Client: One residue at this site catches my eye: an arginine at the end of a strand, right where the nanobody's long third loop settles. The target is an archaeal peptidyl-tRNA hydrolase, the enzyme that frees peptides stranded on tRNA. Here are the two starting sequences.

Target, peptidyl-tRNA hydrolase: MNSADDEIKFVVVVRKDLGMGVGKIAGQVGHACSTVVWENPDRVANWFKYGNQKKAILKVQSESELIEIIKKAQAYGIITTIIRDAGKTQIEPNTMTCCGFGPDYSTKLDRLTGHLKLL

Starting nanobody: DVQLVESGGGLVQPGGSLRLSCAASGRTSGIYTMGWFRQAPGKAREFVVAITLRGTTNDAVSLEGRFTISRDNAKNTVYLQINSLRPEDTAVYYCASSNSYISFGGISAELFNYWGQGTLVTVSS

Predicted starting complex, target first:
């Protein structure tokens, strides 16, 4: 029925401009994943069952670029999960570090984030 | 579209309490975060507290836990319980909703899509 291009995935867009170390990035991406699972279990059930928890981790170079994508995602009806730093690191407290998009069909997510590069 | 209507504002003495309500109507299926902001005369609007659909809360550290948010999803309503009121809490309190889950840290007004008209809380000096 569905093609491979209709797979379910979760996209996390990370602010590369913040210069976060790899451990911090992994933690922030982890926050996005755990938050969407906790807050929207019905949406993620198919991502788990049929999507094998597929993830794509992408980057942007500014907060304004990330906010633009968030606003488009909201208009498209794509779930957005905004992660801010709690202030336990060297970056400014309350800094938006990444945002999760979905989980949703890859075709729909690619209209939003397909122009972005992999982290 | 979403409409947000606040109620419960009024005049209170220092040390008193108030409970504000915010009822959401319209296209509420996209609301993932609701919260309260306030704006005192001559000051910038500031974040007070927010809550997600599943009850995860985030509050401004400077408010010392005096502000508690709760949510009744069946009524699409959030409540703000304000305790131990001080004159500096005098402000217009605004309800806001976001089409995003917002987690960790302080919350920017820019991330909220819909706003109520506000309800005035006055704490007598």
């Amino acid at each position: 029925m569905n093609s491979a291009d209709d797979e379910i995935k979760f996209v996390v867009v990370v602010r590369k401009d913040l210069g976060m170390g790899v451990g911090k990035i992994a933690g922030q991406v982890g926050h996005a994943c755990s938050t969407v699972v906790w807050e929207n279990p019905d949406r993620v059930a198919n991502w788990f069952k049929y999507g094998n928890q597929k993830k794509a981790i992408l980057k942007v170079q500014s907060e304004s670029e990330l906010i633009e994508i968030i606003k488009k995602a909201q208009a498209y009806g794509i779930i957005t999960t905004i992660i801010r730093d709690a202030g336990k690191t060297q970056i400014e407290p309350n800094t938006m570090t990444c945002c999760g998009f979905g989980p949703d069909y890859s075709t729909k997510l690619d209209r939003l984030t397909g122009h972005l590069k992999l982290l | 579209d979403v409409q947000l209507v606040e109620s419960g504002g009024g005049l209170v003495q220092p040390g008193g309490s108030l409970r504000l309500s915010c009822a959401a109507s319209g296209r509420t299926s996209g609301i993932y975060t609701m919260g309260w902001f306030r704006q005192a005369p001559g000051k910038a609007r500031e974040f007070v507290v927010a809550i997600t659909l599943r009850g995860t809360t985030n509050d401004a550290v400077s408010l010392e836990g005096r502000f508690t948010i709760s949510r009744d999803n069946a009524k699409n309503t959030v409540y703000l319980q304000i305790n131990s009121l001080r004159p500096e809490d005098t402000a217009v309190y605004y309800c806001a909703s976001s089409n995003s889950y917002i987690s960790f840290g302080g919350i920017s007004a820019e991330l909220f899509n819909y706003w109520g008209q506000g309800t005035l809380v006055t704490v007598s000096s």

Consultant: That arginine is the target's Arg84, counting straight along the chain, as I do for the nanobody too. No laboratory measurement stands behind anything I say: structures and binding outcomes are all computed, and whether any design really binds is unknown. In the model, CDR3 runs along target strand residues Thr80 to Arg84, while CDR2 reaches a helix end around Trp38 and Glu39.

Client: Take Thr56 to Tyr with Tyr101 to Thr. Thr56 in CDR2 hydrogen-bonds to target Glu39. Tyr101 in CDR3 covers Glu39, Asn40, Ile79 and Thr81, and its backbone pairs with Thr80 and Ile82. Where does this variant stand against the working design?

Consultant: Level with it, by prediction, so the working design stays. Tyr56 only grazes Glu39, and Thr101 keeps just Thr81 under its side chain. The backbone pairing with Thr80 and Ile82 survives, which may be why the loss of the ring is tolerated.

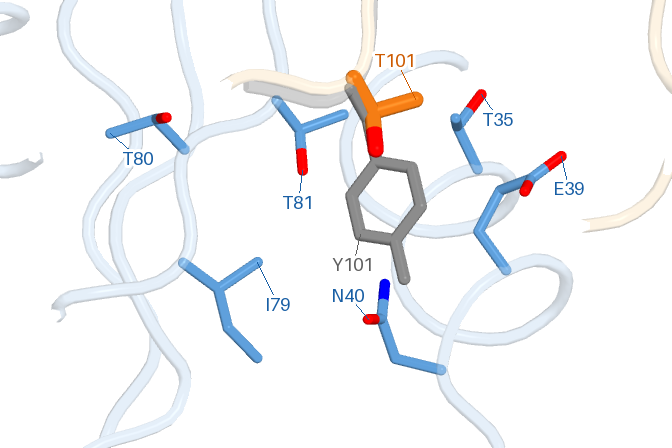
Tyr101 to Thr, with the old side chain gray, the new one orange, and target residues Thr35, Glu39, Asn40, Ile79, Thr80 and Thr81 blue. The close-ups each come from a single predicted structure, whose polar contacts are dashed; a bond that most other predictions lack is treated as absent in the text.

Client: Next, Arg54 to Ile in CDR2 plus Leu111 to Val in CDR3. Arg54 hydrogen-bonds to the backbone of target Trp38 and lies against Glu39 and Pro41; Leu111 rests on Ile82. Is this variant a poorer binder?

Consultant: Yes, it is predicted to be poorer, and it is set aside. Ile54 touches Trp38 and Glu39 but cannot replace the side-chain hydrogen bond. Val111 still reaches Ile82. Losing a positive charge beside Glu39 is a plausible cause, though the pair leaves the blame unassigned.

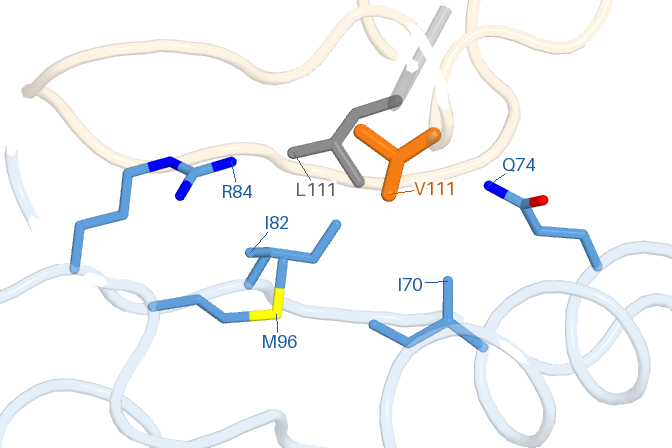
Leu111 to Val, shown with target residues Ile70, Gln74, Ile82, Arg84 and Met96.

Client: Now Leu53 to Ser with Ser100 to Arg. Leu53 makes only light contact with Glu39. Ser100, in CDR3, hydrogen-bonds to target Gln74 and Thr80 and sits against Thr80 and Ile82. Does predicted binding go down?

Consultant: It does, by a wide margin, and the working design stands. The model cannot settle on a reliable placement, so there are no new contacts to read. A long, charged arginine may simply be too big where a small serine fits, but this pair cannot prove it.

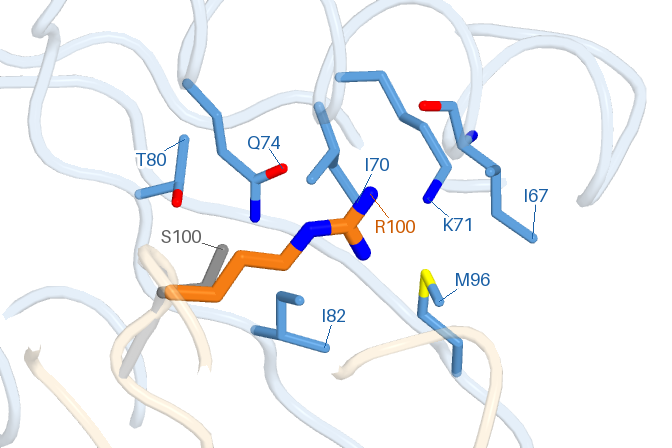
Ser100 to Arg, laid onto the earlier design's pose, near target residues Ile67, Ile70, Lys71, Gln74, Thr80, Ile82 and Met96.

Client: Before I put Gly106 to Asp on the order sheet: does it hurt binding? Gly106, in CDR3, uses its backbone to hydrogen-bond with target Arg84 and Asn94.

Consultant: It is essentially neutral in the prediction, so nothing changes in the working design. Asp106 keeps both backbone bonds, while Glu110 loses its contact with target Ile67. The interaction here belongs to the backbone, which probably explains why a new side chain matters little.

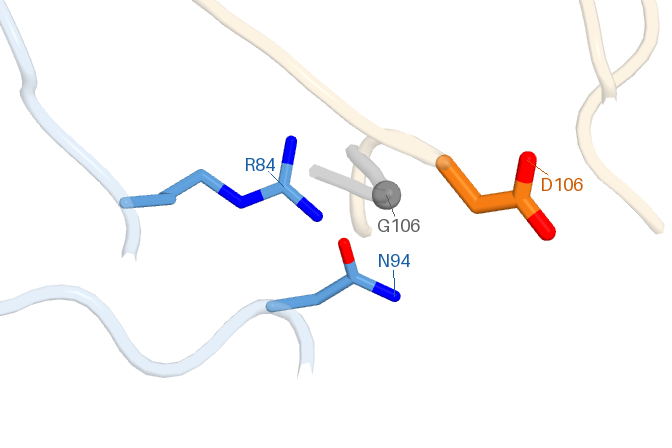
Gly106 to Asp, beside target residues Arg84 and Asn94.

Client: Compare Tyr32 to Lys with the working design. Tyr32, in CDR1, sits at the edge, lightly touching target Asn40 and Ile79. Which binds more tightly?

Consultant: Neither; they are predicted to be equivalent, and the working design is kept. Lys32 holds no steady contact, while Thr56 picks up a hydrogen bond to Trp38. Tyr32 contributes little to begin with, so there is probably little to lose.

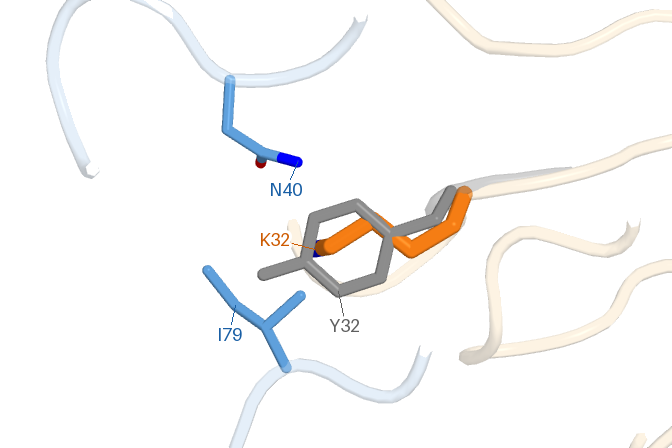
Tyr32 to Lys, near target residues Asn40 and Ile79.

Client: Then Thr52 to Ser with Gly106 to Glu. Thr52, in CDR2, hydrogen-bonds to target Glu39 and leans on it; Gly106 has its backbone bonds to Arg84 and Asn94. Is the target bound less tightly?

Consultant: No, more tightly, according to the prediction: a plain gain, and this variant becomes the working design. Ser52 keeps the Glu39 hydrogen bond, and Glu106 keeps the backbone bond to Arg84 but not Asn94. Tyr32 now meets Asn40, and Tyr101 shifts from Asn40 and Ile79 towards Thr35. A negative charge near Arg84 may help, but the two substitutions arrive together and the contacts do not separate them.

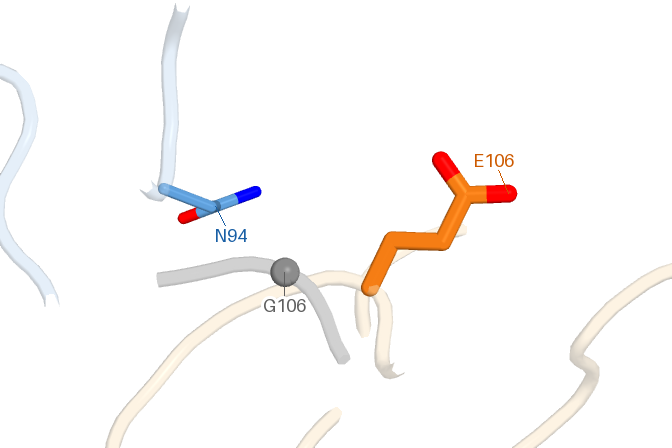
Gly106 to Glu, beside target residue Asn94.

Client: On that new working design, consider Ser100 to Asn with Glu110 to Val. Ser100 still bonds to Gln74 and Thr80; Glu110 lies loosely near target Ile67 and Lys71. Where does the variant stand?

Consultant: Far behind, in the model's ranking, so it is dropped. Asn100 keeps both hydrogen bonds and touches Gln74 and Ile82, but Val110 has no steady contact, and Tyr32 loses Asn40. The larger residue at 100 or the lost negative charge near Lys71 could be responsible; the pair does not say which.

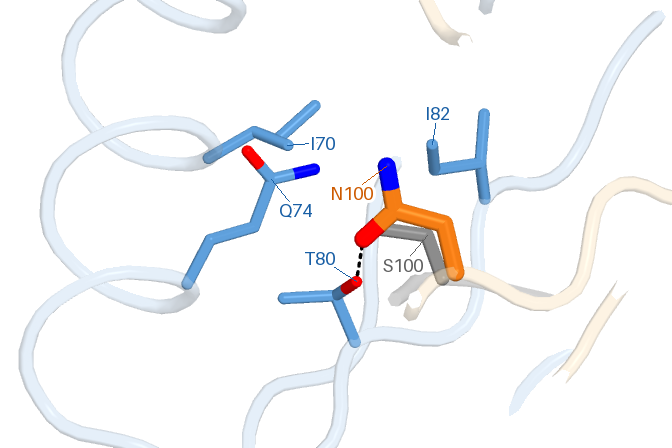
Ser100 to Asn, with target residues Ile70, Gln74, Thr80 and Ile82.

Client: What about Ser98 to Lys and Asn99 to Asp, both in CDR3? Ser98 brushes target Gln74, and Asn99 rests against it. Is this a poorer binder?

Consultant: Yes, much poorer by prediction, and the working design remains. Its placement is too uncertain for any contact to be trusted. Two new charges beside an uncharged glutamine may be unwelcome, but that is only a guess.

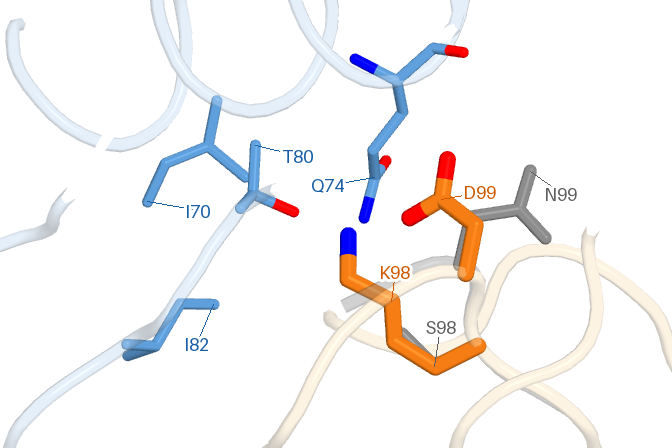
Ser98 to Lys and Asn99 to Asp, laid onto the earlier design's pose, near target residues Ile70, Gln74, Thr80 and Ile82.

Client: Try Ser100 to Leu with Leu111 to Val. Ser100 has its bonds to Gln74 and Thr80, and Leu111 now sits on target Met96. Does binding go down?

Consultant: Yes, the predicted drop is large, and the variant is not kept. Leu100 touches Ile70, Gln74 and Thr80 but makes no hydrogen bonds; Val111 moves onto Ile82, and its backbone bonds to Gln74. Losing the polar group at 100 is a likely factor, with Val111 a possible accomplice.

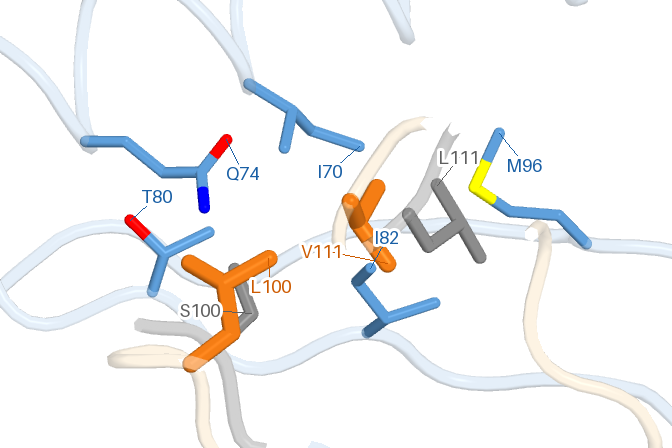
Ser100 to Leu and Leu111 to Val, with target residues Ile70, Gln74, Thr80, Ile82 and Met96.

Client: Before ordering Ser52 to Thr with Phe104 to Trp, does it hurt? Ser52 bonds to Glu39, and the backbone of Phe104, in CDR3, bonds to Arg84.

Consultant: Binding is predicted to suffer, though not drastically, so the working design stays. Thr52 keeps its bond, and Trp104 lies on target His31. However, the backbone bonds from 103 and 104 to Arg84 disappear. The bulkier ring may disturb the loop, but reverting position 52 could also contribute.

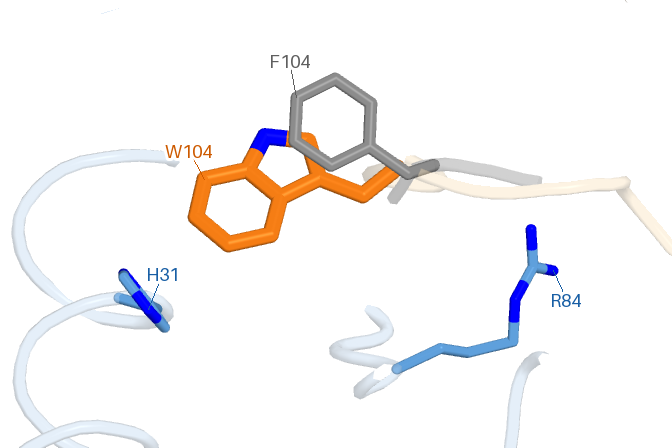
Phe104 to Trp, beside target residues His31 and Arg84.

Client: Compare Ser103 to Arg with the working design. Ser103, mid-CDR3, pairs its backbone with target Ile82, bonds to Arg84, and touches Ile83. Which binds more tightly?

Consultant: The Arg103 variant, by a large predicted margin, and it becomes the working design. Arg103 keeps the backbone pairing with Ile82 and Arg84 and stretches over Thr35 and Ile83. Tyr101 returns to Asn40 and Ile79. The longer side chain probably covers more of the target, although these contacts hardly account for so large a gain.

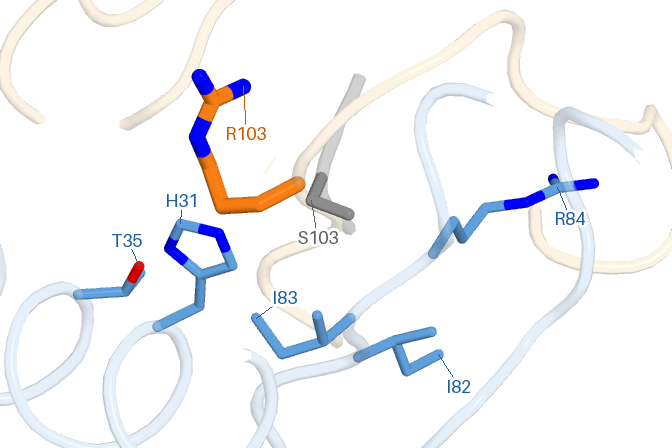
Ser103 to Arg, with target residues His31, Thr35, Ile82, Ile83 and Arg84.

Client: With Arg103 in place, take Phe104 to Trp and Glu106 to Tyr. Phe104 sits on His31 and Ile83; the backbone of Glu106 bonds to Arg84 and Asn94. Is the target bound less tightly?

Consultant: Yes, far less tightly by prediction, and the working design is unchanged. Trp104 even adds Ala86, and Tyr106 adds side-chain contact with Asn94 while keeping the backbone bonds. The contacts do not explain the fall; lost negative charge at 106 is one possibility.

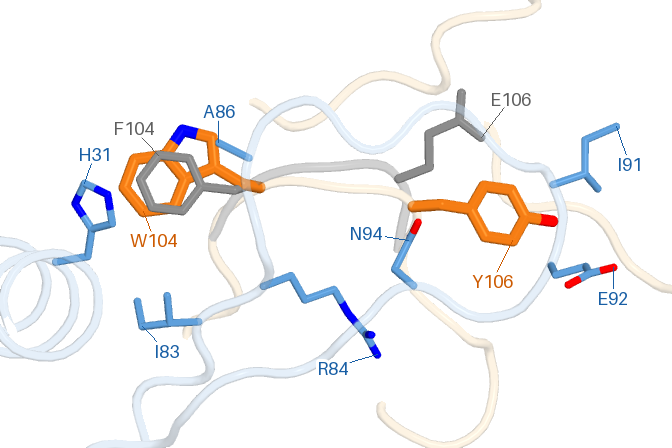
Phe104 to Trp and Glu106 to Tyr, near target residues His31, Ile83, Arg84, Ala86, Ile91, Glu92 and Asn94.

Client: Now Ser52 to Gly, which removes the side chain that bonds to Glu39. Where does it stand?

Consultant: Level with the working design in the prediction, so there is no change. Gly52 only skims Glu39, but the backbones of Leu53 and Thr56 now bond to it, and that of Arg54 to Trp38. Those bonds may offset the lost one, even as Asn113 gives up its bond to Gln74.

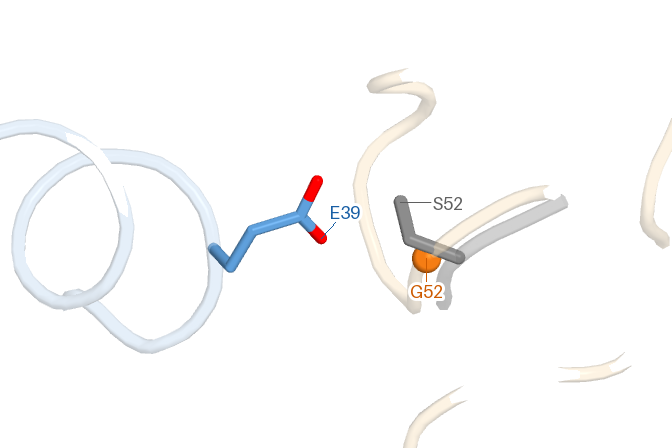
Ser52 to Gly, beside target residue Glu39.

Client: Ser100 to Glu, alone. The serine bonds to Gln74 and Thr80 and touches Ile82. Is the variant a poorer binder?

Consultant: Yes, a far poorer one as modelled, and it is rejected. Glu100 forms a salt bridge with Arg84, yet the whole pose shifts, and the bonds to Gln74 and Thr80 go. One attractive charge pair apparently does not repay that displacement.

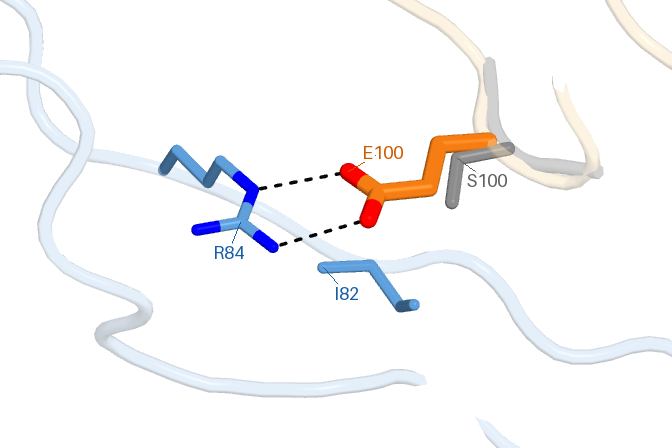
Ser100 to Glu, with the old binder laid onto the new pose, near target residues Ile82 and Arg84.

Client: And Arg103 to Glu, reversing the charge? Arg103 lies over Thr35 and Ile83, its backbone paired with Ile82 and Arg84. Does binding go down?

Consultant: It does, and the predicted loss is large; Arg103 stays. Glu103 hydrogen-bonds to His31 and still touches Ile83, but Thr35 is uncovered and Tyr101 leaves Asn40. The shorter, negative side chain seems a poor substitute, despite its new bond.

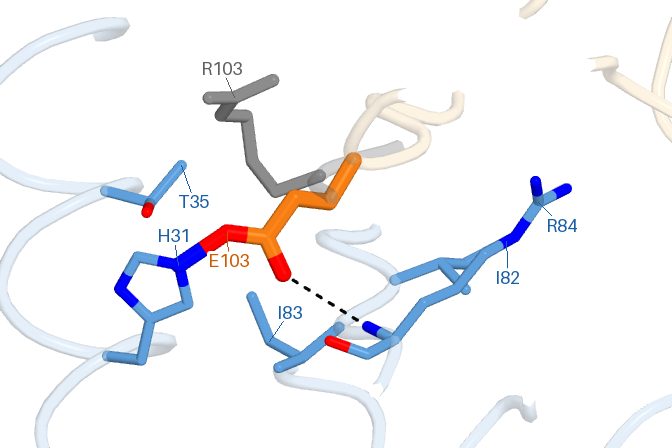
Arg103 to Glu, with target residues His31, Thr35, Ile82, Ile83 and Arg84.

Client: Before I order Ser100 to Arg, this time by itself, does it hurt? The serine's contacts with Gln74, Thr80 and Ile82 are as before.

Consultant: Yes, binding is predicted to suffer badly, so Ser100 remains. Again the model finds no trustworthy placement. With Leu53 untouched, the arginine alone is enough for a severe loss, which fits the idea that it is too bulky here.

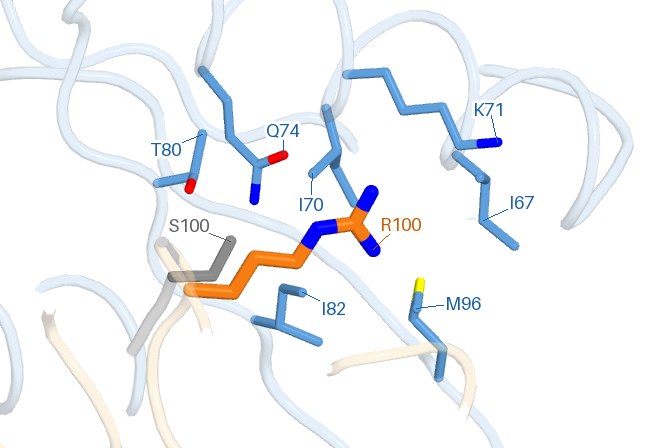
Ser100 to Arg alone, laid onto the earlier design's pose, near target residues Ile67, Ile70, Lys71, Gln74, Thr80, Ile82 and Met96.

Client: Compare Phe104 to Pro with Gly105 to Asp. Phe104 covers His31 and Ile83; Gly105 just reaches Asn94. Which binds more tightly?

Consultant: The working design, by a wide predicted margin, and it is retained. Pro104 touches only Arg84, Asp105 holds nothing steadily, and Ile102 loses Ile82. Proline lacks the aromatic ring and stiffens the chain, a likely problem, but Asp105 is not cleared.

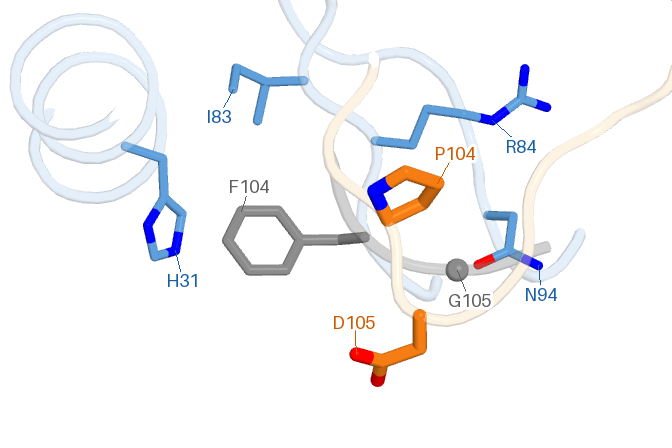
Phe104 to Pro and Gly105 to Asp, with target residues His31, Ile83, Arg84 and Asn94.

Client: Tyr32 to Trp with Phe104 to Leu? Tyr32 lightly touches Asn40 and Ile79, and Phe104 covers His31 and Ile83. Is the target bound less tightly?

Consultant: Yes, much less tightly in the prediction, so the working design holds. Trp32 gains firm contact with Glu39, Asn40 and Ile79, but Leu104 moves to Arg84 and Ala86, and Ser100 loses touch with Thr80 and Ile82. The missing aromatic ring at 104 may matter, though the pair leaves this open.

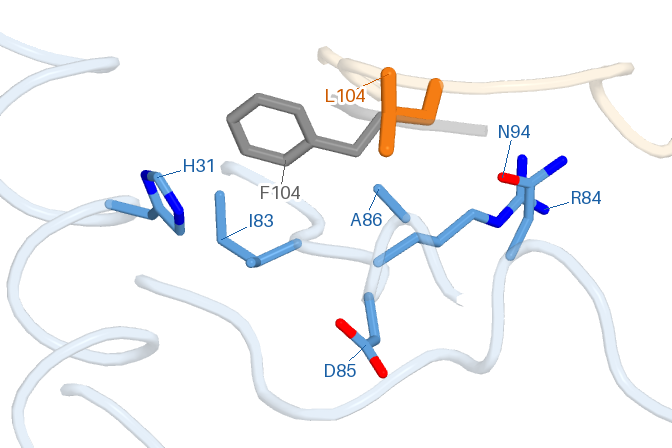
Phe104 to Leu, near target residues His31, Ile83, Arg84, Asp85, Ala86 and Asn94.

Client: So which design comes out on top?

Consultant: The one carrying Thr52 to Ser, Gly106 to Glu and Ser103 to Arg, predicted to bind far better than the start.

Final nanobody: DVQLVESGGGLVQPGGSLRLSCAASGRTSGIYTMGWFRQAPGKAREFVVAISLRGTTNDAVSLEGRFTISRDNAKNTVYLQINSLRPEDTAVYYCASSNSYIRFGEISAELFNYWGQGTLVTVSS

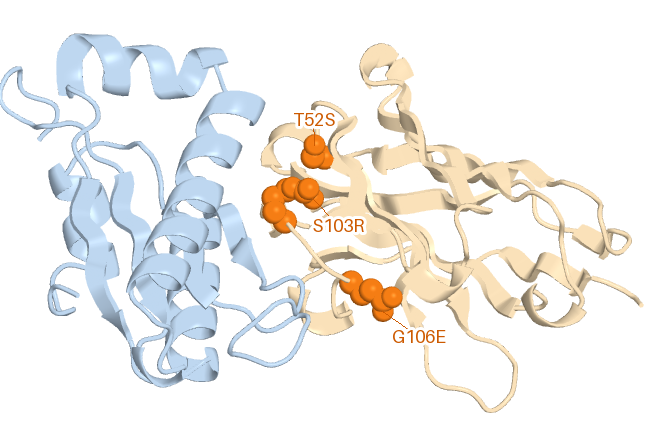
The whole final complex, target pale blue and nanobody pale orange, with the side chains that differ from the start as orange spheres.

Client: What does this target want from a binder, then?

Consultant: The predictions favor a CDR3 whose backbone pairs with the strand from Thr80 to Arg84. At 100 they favor a small, polar serine bonded to Gln74 and Thr80: arginine and glutamate each fail alone, and asparagine and leucine fail in pairs. At 103 they favor a long, positive arginine over Thr35 and Ile83, and disfavor glutamate.

At 104, keep phenylalanine against His31 and Ile83; tryptophan, proline and leucine all lose, though always with a partner substitution. At 106 the backbone does the bonding: aspartate is neutral, and glutamate belongs to a winning pair. Keep Ser98 and Asn99 near Gln74, since changing both to charged residues is costly.

In CDR2, Arg54 suits Trp38 and Glu39, but its replacement is tested only alongside Leu111 to Val. Position 52 is forgiving, as glycine matches serine. So is the edge: Tyr32 to Lys is neutral, and Tyr101 can lose its ring, at least when Thr56 becomes tyrosine. Above all, avoid bulk or charge at 100, and do not count on a new contact or salt bridge to rescue a displaced loop.